Scientist: The target is a PqqD family protein from the Terrabacteria group: MIASKTVYKFANNILKRFETGYDSGTYYLYNVTDDVLWAGNYSCKLLLDLLDGEKNTGELKEEFKNILQIDDINAINHSVDVILQELIQKGMIVEV

The starting antibody Fv, numbered sequentially along each chain, is: VH: EVQLQQSGTVLARPGASVKMSCEASGYTFTKFLTHWLKKRPGQGLEWIGTINPKNGGTSYNQRFKGKAKLTAVTSTSTAYMELSSLTNEDSAVYYCTRENLLHLFGYLFDYWGQGTTLTVSS VL: DIQMTQTTSSLSASLGDRVTISCRASQDIDKRLTWYQQKPDGTVKLLIYYSDILESGVPSRFSGSGSGTDYSLTISNLEQEDVANYFCQQTLKLPLTFGGGTKLEIK

Predicted complex (target, then binder):
Amino acid sequence: MIASKTVYKFANNILKRFETGYDSGTYYLYNVTDDVLWAGNYSCKLLLDLLDGEKNTGELKEEFKNILQIDDINAINHSVDVILQELIQKGMIVEV
Amino acid sequence: EVQLQQSGTVLARPGASVKMSCEASGYTFTKFLTHWLKKRPGQGLEWIGTINPKNGGTSYNQRFKGKAKLTAVTSTSTAYMELSSLTNEDSAVYYCTRENLLHLFGYLFDYWGQGTTLTVSS
Amino acid sequence: DIQMTQTTSSLSASLGDRVTISCRASQDIDKRLTWYQQKPDGTVKLLIYYSDILESGVPSRFSGSGSGTDYSLTISNLEQEDVANYFCQQTLKLPLTFGGGTKLEIK
């Protein structure tokens, strides 16, 4: 669904907050302009910390898989696409 | 091979306490959260709470605070649940589950124990 | 708490049929909906997460759909091994909550 050569970055006016607790934490994104909140898990934070406005989606997925090399992960590429599409729809990330 | 092996059937009297176990094998116990669920006949599953075996951190469904206590022993890769002040309402099958933290979507229970049946009778 | 409702508690169908099992949330859960299968021997298998993503190793005759408050599990070409209890789980917020289940039988 998302083309591998597309580059994304965070939109303007996105507040980011990582809260820890009993688990590995919750990563919050808030679009101040649209008044929209999104929450993801620690794996989402690891993924989204890789957005630098220069890596394309294919490179993003490869780097993310390298971070997660501890276990075999099937379908992670599809899950990345789903998360990125959700963030696009909510105005959290934009195409460079 | 991932397995969660739960302790055997428990018969108990009202007012007692019981402690049941969930022994993990085939994966690194401290890298995954362990959850506990309650199943009564004719009702849906109820989430009791979760424990992080790495640091002992817990989160409880408000309905089970004071009823359930979750602990874990990393040296034996075993999670425990203690239920106190037992009543007939505590008679149920109890499951332990593993949450797969590698998914980008939380709270996915990919492996389940076989269940521990608790019967509380006067 | 978010209440999850499966109004059909049991369902009978024939081999080869297509069946649809419904699950409704008391509020918008933004596709944070998981389906599980519990076989008669008690074993539980994760089938679908995020409303429509198949877990690895699950046959393609299983599919999920839905958004907002209304979600469905569809099973095509029913096989004898599909006799099970099917239940949904919302994964949006704590406490995690589950539907009451729908038992599927082959007549």

Everything said here about structures and binding comes from computational prediction, not measurement.

How is predicted binding affected by heavy K31N with light R32Y?

Colleague: Very negatively, and no reliable pose emerges. Heavy K31 has no steady contact, but light R32, in CDR-L1, forms a salt bridge with target E86. Tyrosine cannot supply that charge, which is the likelier cause, though the replacements are not tested separately.

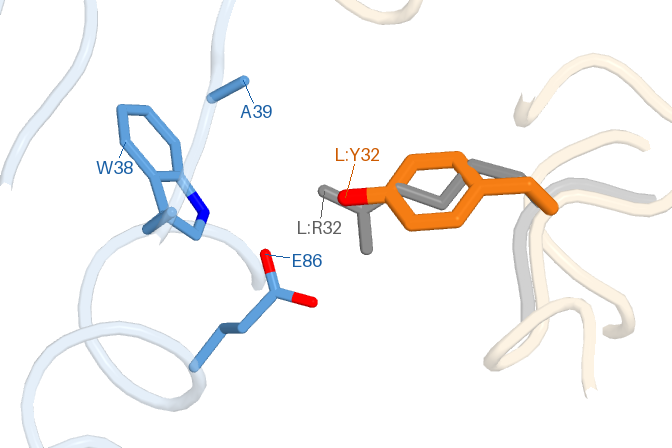
Light R32Y near target W38, A39 and E86, with the variant laid onto the earlier pose, the old side chain gray, the new one orange and target residues blue. In every panel, a dashed line is a polar contact in that particular model; the text counts only contacts that most of the models share.

Scientist: Rate light K93E: is it predicted to help, hurt or be neutral?

Colleague: Neutral. Neither lysine nor glutamate at this CDR-L3 position holds a steady contact with the target, so the charge reversal probably has nothing to act on. The starting design remains the template.

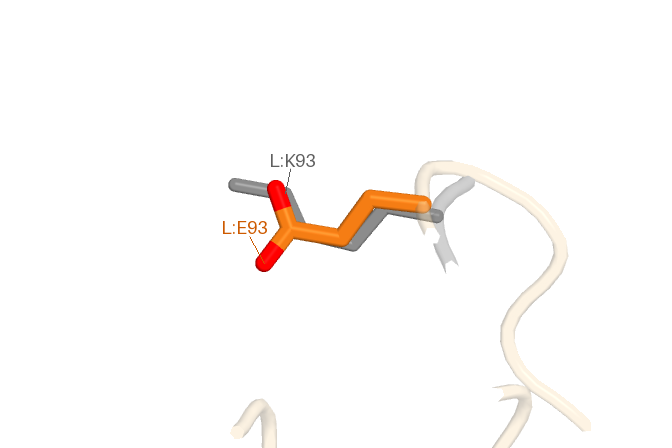
Light K93E, with no target residue close enough to draw.

Scientist: Tell me whether heavy F32A affects modelled binding.

Colleague: It doesn't appear to. This CDR-H1 position makes no lasting target contact with or without its ring, and the template is unchanged.

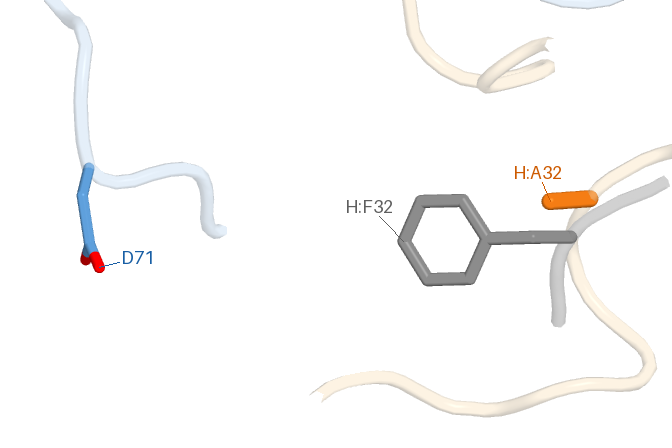
Heavy F32A with target D71.

Scientist: Relative to the template, is heavy F105G with light Y50E a tighter or looser predicted binder?

Colleague: Looser. Heavy F105, in CDR-H3, rests against S79, V82 and I83 on a target helix, whereas glycine only grazes A39, G40 and I83. Light Y50, in CDR-L2, covers target V82 and hydrogen-bonds to E86, while glutamate puts like charges together. The pose shifts, trading some contacts for others. Lost packing and repulsion could both contribute.

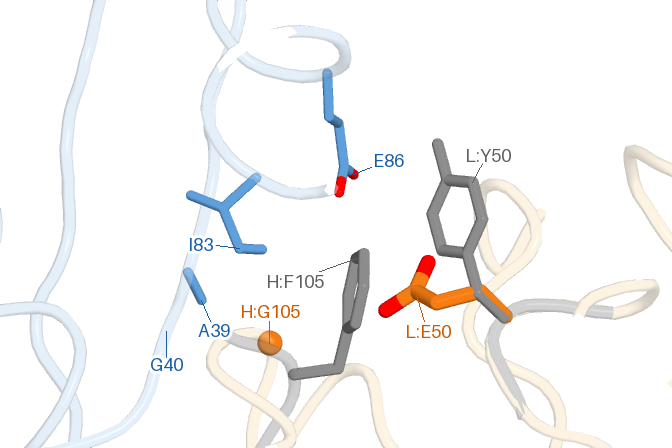
Heavy F105G and light Y50E with target A39, G40, I83 and E86, the old binder laid onto the new pose.

Scientist: Tag the prediction for heavy S59I: better, worse or tie.

Colleague: Worse. Serine and isoleucine at this CDR-H2 position both lie against Y22, in a target loop, so the contacts don't explain the decline.

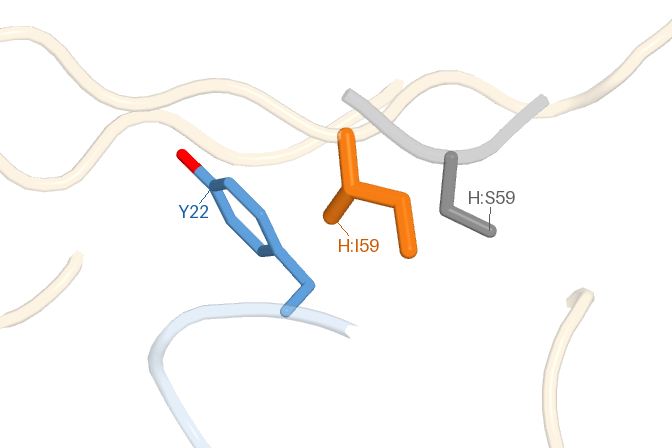
Heavy S59I with target Y22.

Scientist: How would heavy L33I with heavy L104Y change the interaction?

Colleague: It is predicted to weaken it greatly, leaving no trustworthy pose. Heavy L33, in CDR-H1, touches target D23. Heavy L104, in CDR-H3, nestles among target S43, C44, F64, S79, V80 and I83. That largely nonpolar pocket may not accommodate a bigger ring with a hydroxyl, but L33I could share the blame.

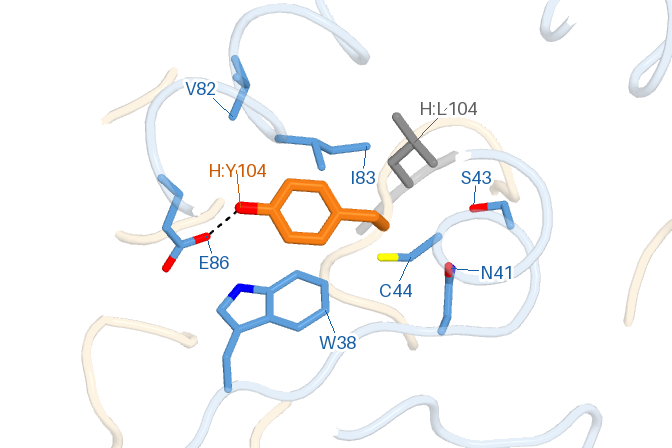
Heavy L104Y with target W38, N41, S43, C44, V82, I83 and E86.

Scientist: What do heavy L33M and heavy Y107N do to predicted binding?

Colleague: Little, really. Methionine keeps leucine's contact with target D23 and also reaches Y22, while asparagine gives up the tyrosine's faint touch on Y22. Heavy L102 picks up target L68. These changes may be minor or may cancel, and neither replacement is kept.

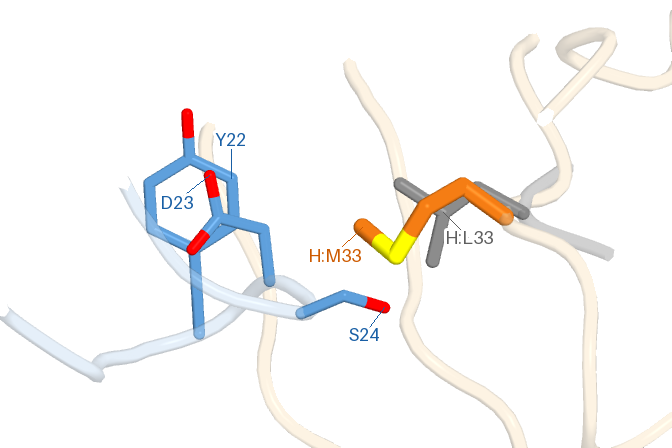
Heavy L33M with target Y22, D23 and S24.

Scientist: Is heavy N52V with heavy S59M expected to help, hurt or be neutral?

Colleague: It is expected to hurt. Heavy N52, in CDR-H2, hydrogen-bonds to the backbone of target Y22, which valine's side chain cannot do. Position 59 moves from target Y22 to S24, and heavy T50 and light L94 also let go of Y22. Despite new contacts elsewhere, a looser hold on that tyrosine is a plausible cause. Both variants with a larger nonpolar residue at heavy 59 fare worse, so N52V may not be solely responsible.

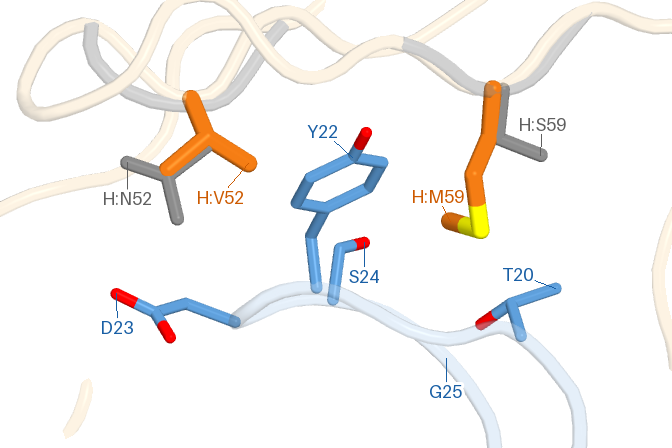
Heavy S59M and N52V with target T20, Y22, D23, S24 and G25, the old binder laid onto the new pose.

Scientist: Does heavy G57K with heavy G106R affect binding in the model?

Colleague: It seems to: predicted binding improves. Both glycines barely reach the target. K57, in CDR-H2, now lies against target Y22, and R106, in CDR-H3, contacts target D23 and N41 and forms a salt bridge with D23. Heavy L104 also reaches target L47, although light L94 slips away from Y22. Long side chains probably fill gaps while complementing an acidic loop. The credit belongs to the pair, and both enter the template.

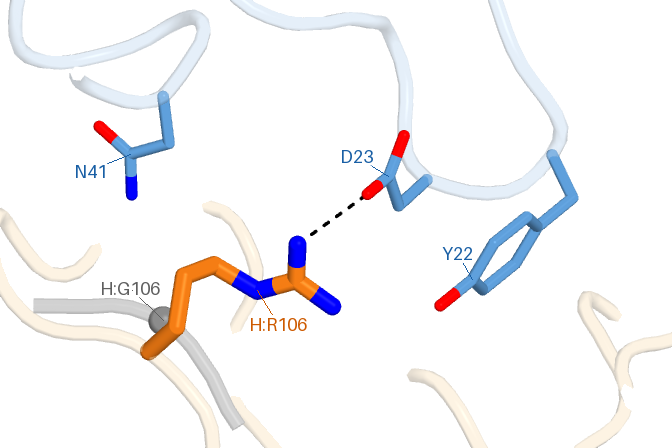
Heavy G106R with target Y22, D23 and N41.

Scientist: Is light L94E modelled as tighter or looser than that template?

Colleague: Tighter. Leucine at this CDR-L3 position now only brushes target Y22, whereas glutamate both leans on it and hydrogen-bonds to it. Heavy R106 gains a hydrogen bond to Y22 too, and light Y50 settles against target E86. A carboxylate suits a tyrosine's hydroxyl, which may explain the gain. E94 is carried forward.

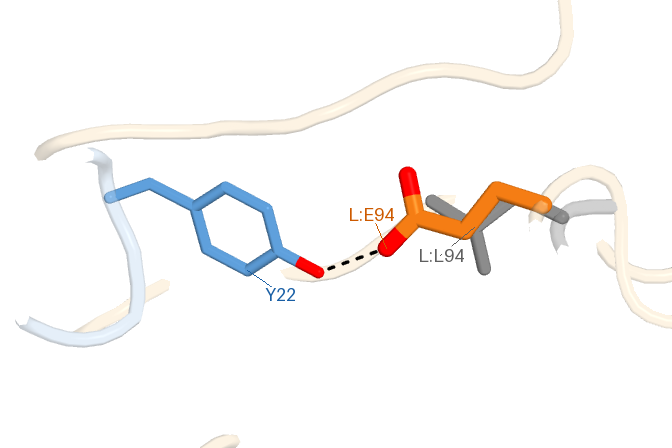
Light L94E with target Y22.

Scientist: Better, worse or tie for heavy F105V with light I53Y?

Colleague: Far worse, by prediction. Valine loses the phenylalanine's packing on target S79, V82 and I83, making only a backbone hydrogen bond to N41. In CDR-L2, tyrosine keeps the isoleucine's contacts with target H78 and V82 and adds a hydrogen bond to Q85. That points toward the missing F105 ring, as in the glycine variant, though neither step isolates it.

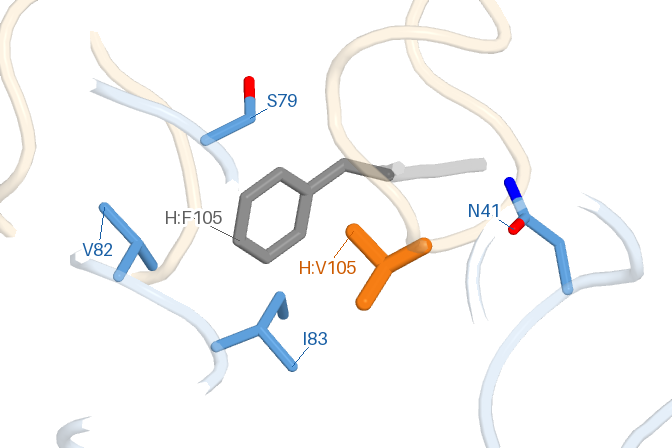
Heavy F105V with target N41, S79, V82 and I83.

Scientist: How would heavy L102I alter the modelled interaction?

Colleague: It would weaken it. This CDR-H3 leucine touches target I70, and its backbone hydrogen-bonds to S43. Isoleucine contacts I70, A75 and I76, with its backbone bonding to S79 instead. The pose shifts: heavy H103 loses its bond to target N41, and heavy L104 loses L47. Branching nearer the backbone may reposition the loop at a cost the new contacts don't repay.

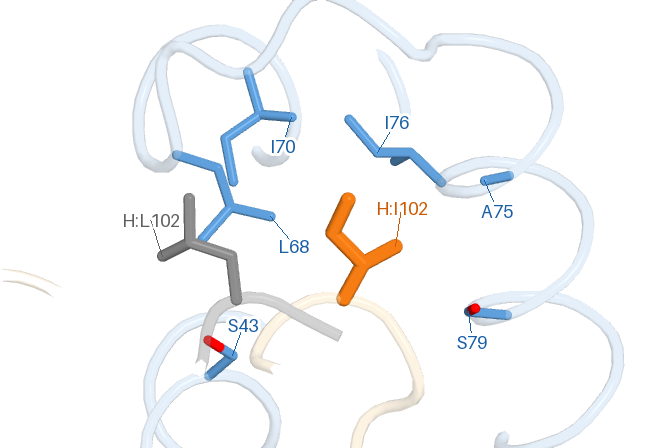
Heavy L102I with target S43, L68, I70, A75, I76 and S79.

Scientist: How does predicted binding respond to heavy H103L with heavy R106W?

Colleague: Negatively. Position 103, in CDR-H3, keeps its backbone hydrogen bond to target N41. Tryptophan spreads over target T26, A39, G40 and N41, but forfeits arginine's salt bridge with D23 and hydrogen bond to Y22. Those polar losses are the likelier explanation, although H103L isn't tested alone.

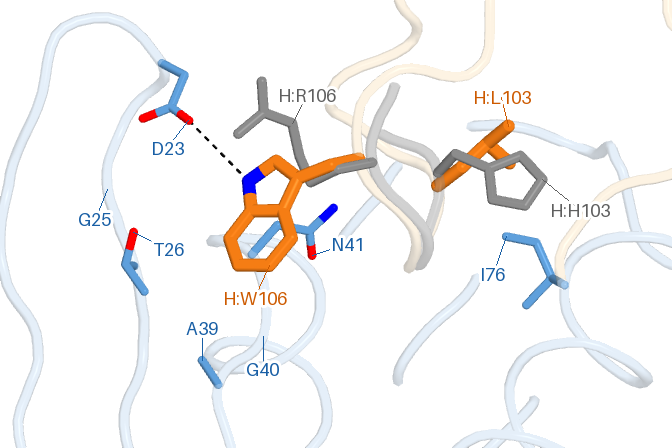
Heavy R106W and H103L with target D23, G25, T26, A39, G40, N41 and I76.

Scientist: Rate the prediction for heavy L101E: helps, hurts or neutral?

Colleague: Helps. This CDR-H3 leucine touches target D23 and bonds to S43 through its backbone. Glutamate lies against D23 and S24 and hydrogen-bonds to both the side chain and backbone of S24, while its own backbone bonds to target N41. Heavy N55 also gains a bond to the backbone of target Y22. These bonds apparently outweigh the like charge of D23, perhaps helped by heavy R106 pairing with that aspartate. E101 joins the template.

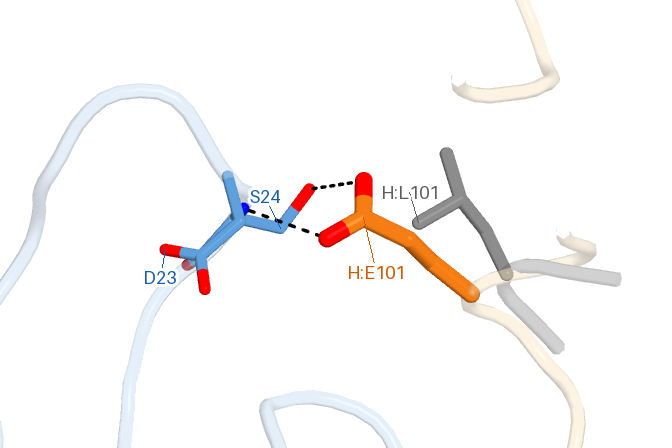
Heavy L101E with target D23 and S24.

Scientist: Tell me whether heavy H103E with light E94L changes predicted binding.

Colleague: It doesn't appear to. Heavy E103 keeps the backbone bond to target N41, touches I73 and hydrogen-bonds to N74. Returning light 94 to leucine sacrifices the hydrogen bond and close packing with target Y22. Since glutamate there was favored earlier, a gain may be offsetting a loss. The template stays as it is.

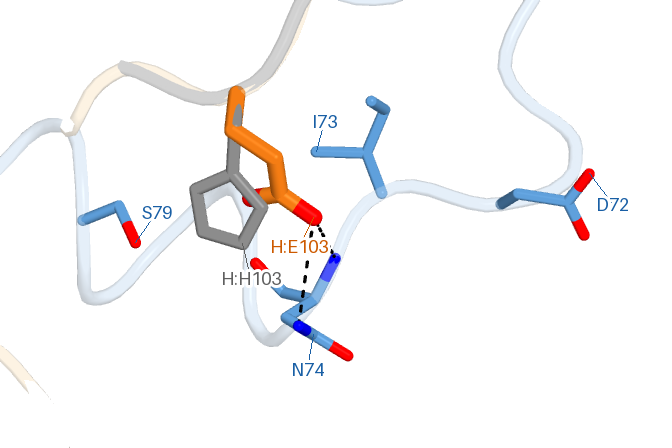
Heavy H103E with target D72, I73, N74 and S79.

Scientist: Which design comes out best overall?

Colleague: The one carrying heavy G57K, L101E and G106R with light L94E. It has a confidently modelled interface and is predicted to bind far better than the start.

Its sequence is: VH: EVQLQQSGTVLARPGASVKMSCEASGYTFTKFLTHWLKKRPGQGLEWIGTINPKNGKTSYNQRFKGKAKLTAVTSTSTAYMELSSLTNEDSAVYYCTRENELHLFRYLFDYWGQGTTLTVSS VL: DIQMTQTTSSLSASLGDRVTISCRASQDIDKRLTWYQQKPDGTVKLLIYYSDILESGVPSRFSGSGSGTDYSLTISNLEQEDVANYFCQQTLKEPLTFGGGTKLEIK

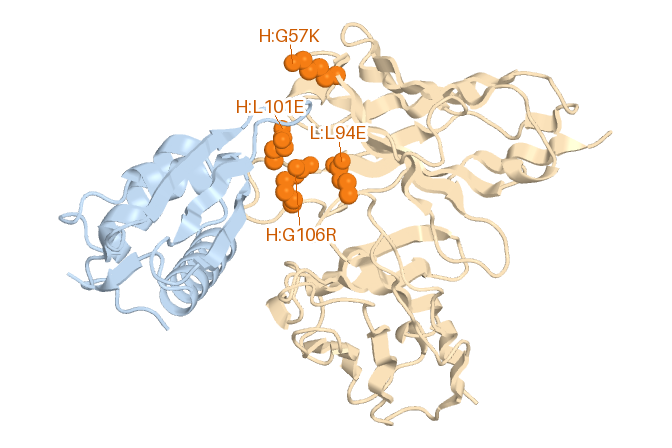
The whole final complex, with the target pale blue, the binder pale orange and side chains that differ from the start as orange spheres.

Scientist: So what does this target want from a binder?

Colleague: The predictions favor nonpolar packing on its helices: leucine at heavy 104 in the pocket lined by target C44, L47, F64, V80 and I83, and phenylalanine at heavy 105 over V82 and I83. Leucine at heavy 102 seems to keep that loop in place. Alongside, light R32 and Y50 give target E86 a positive charge and a hydrogen bond, light D30 pairs with target K90, and light I53 covers target H78 and V82.

The predicted gains center on the target loop from Y22 to S24, which favors polar partners with reach: arginine at heavy 106 for D23, glutamate at heavy 101 for S24, and glutamate at light 94 and lysine at heavy 57 for Y22, with heavy N52 and N55 bonding to its backbone.

The predictions argue against isoleucine at heavy 102 and larger nonpolar residues at heavy 59. With less certainty, because these come from paired replacements, they also argue against enlarging heavy 104, shrinking heavy 105, removing either interface arginine, or placing an acid at light 50 beside target E86.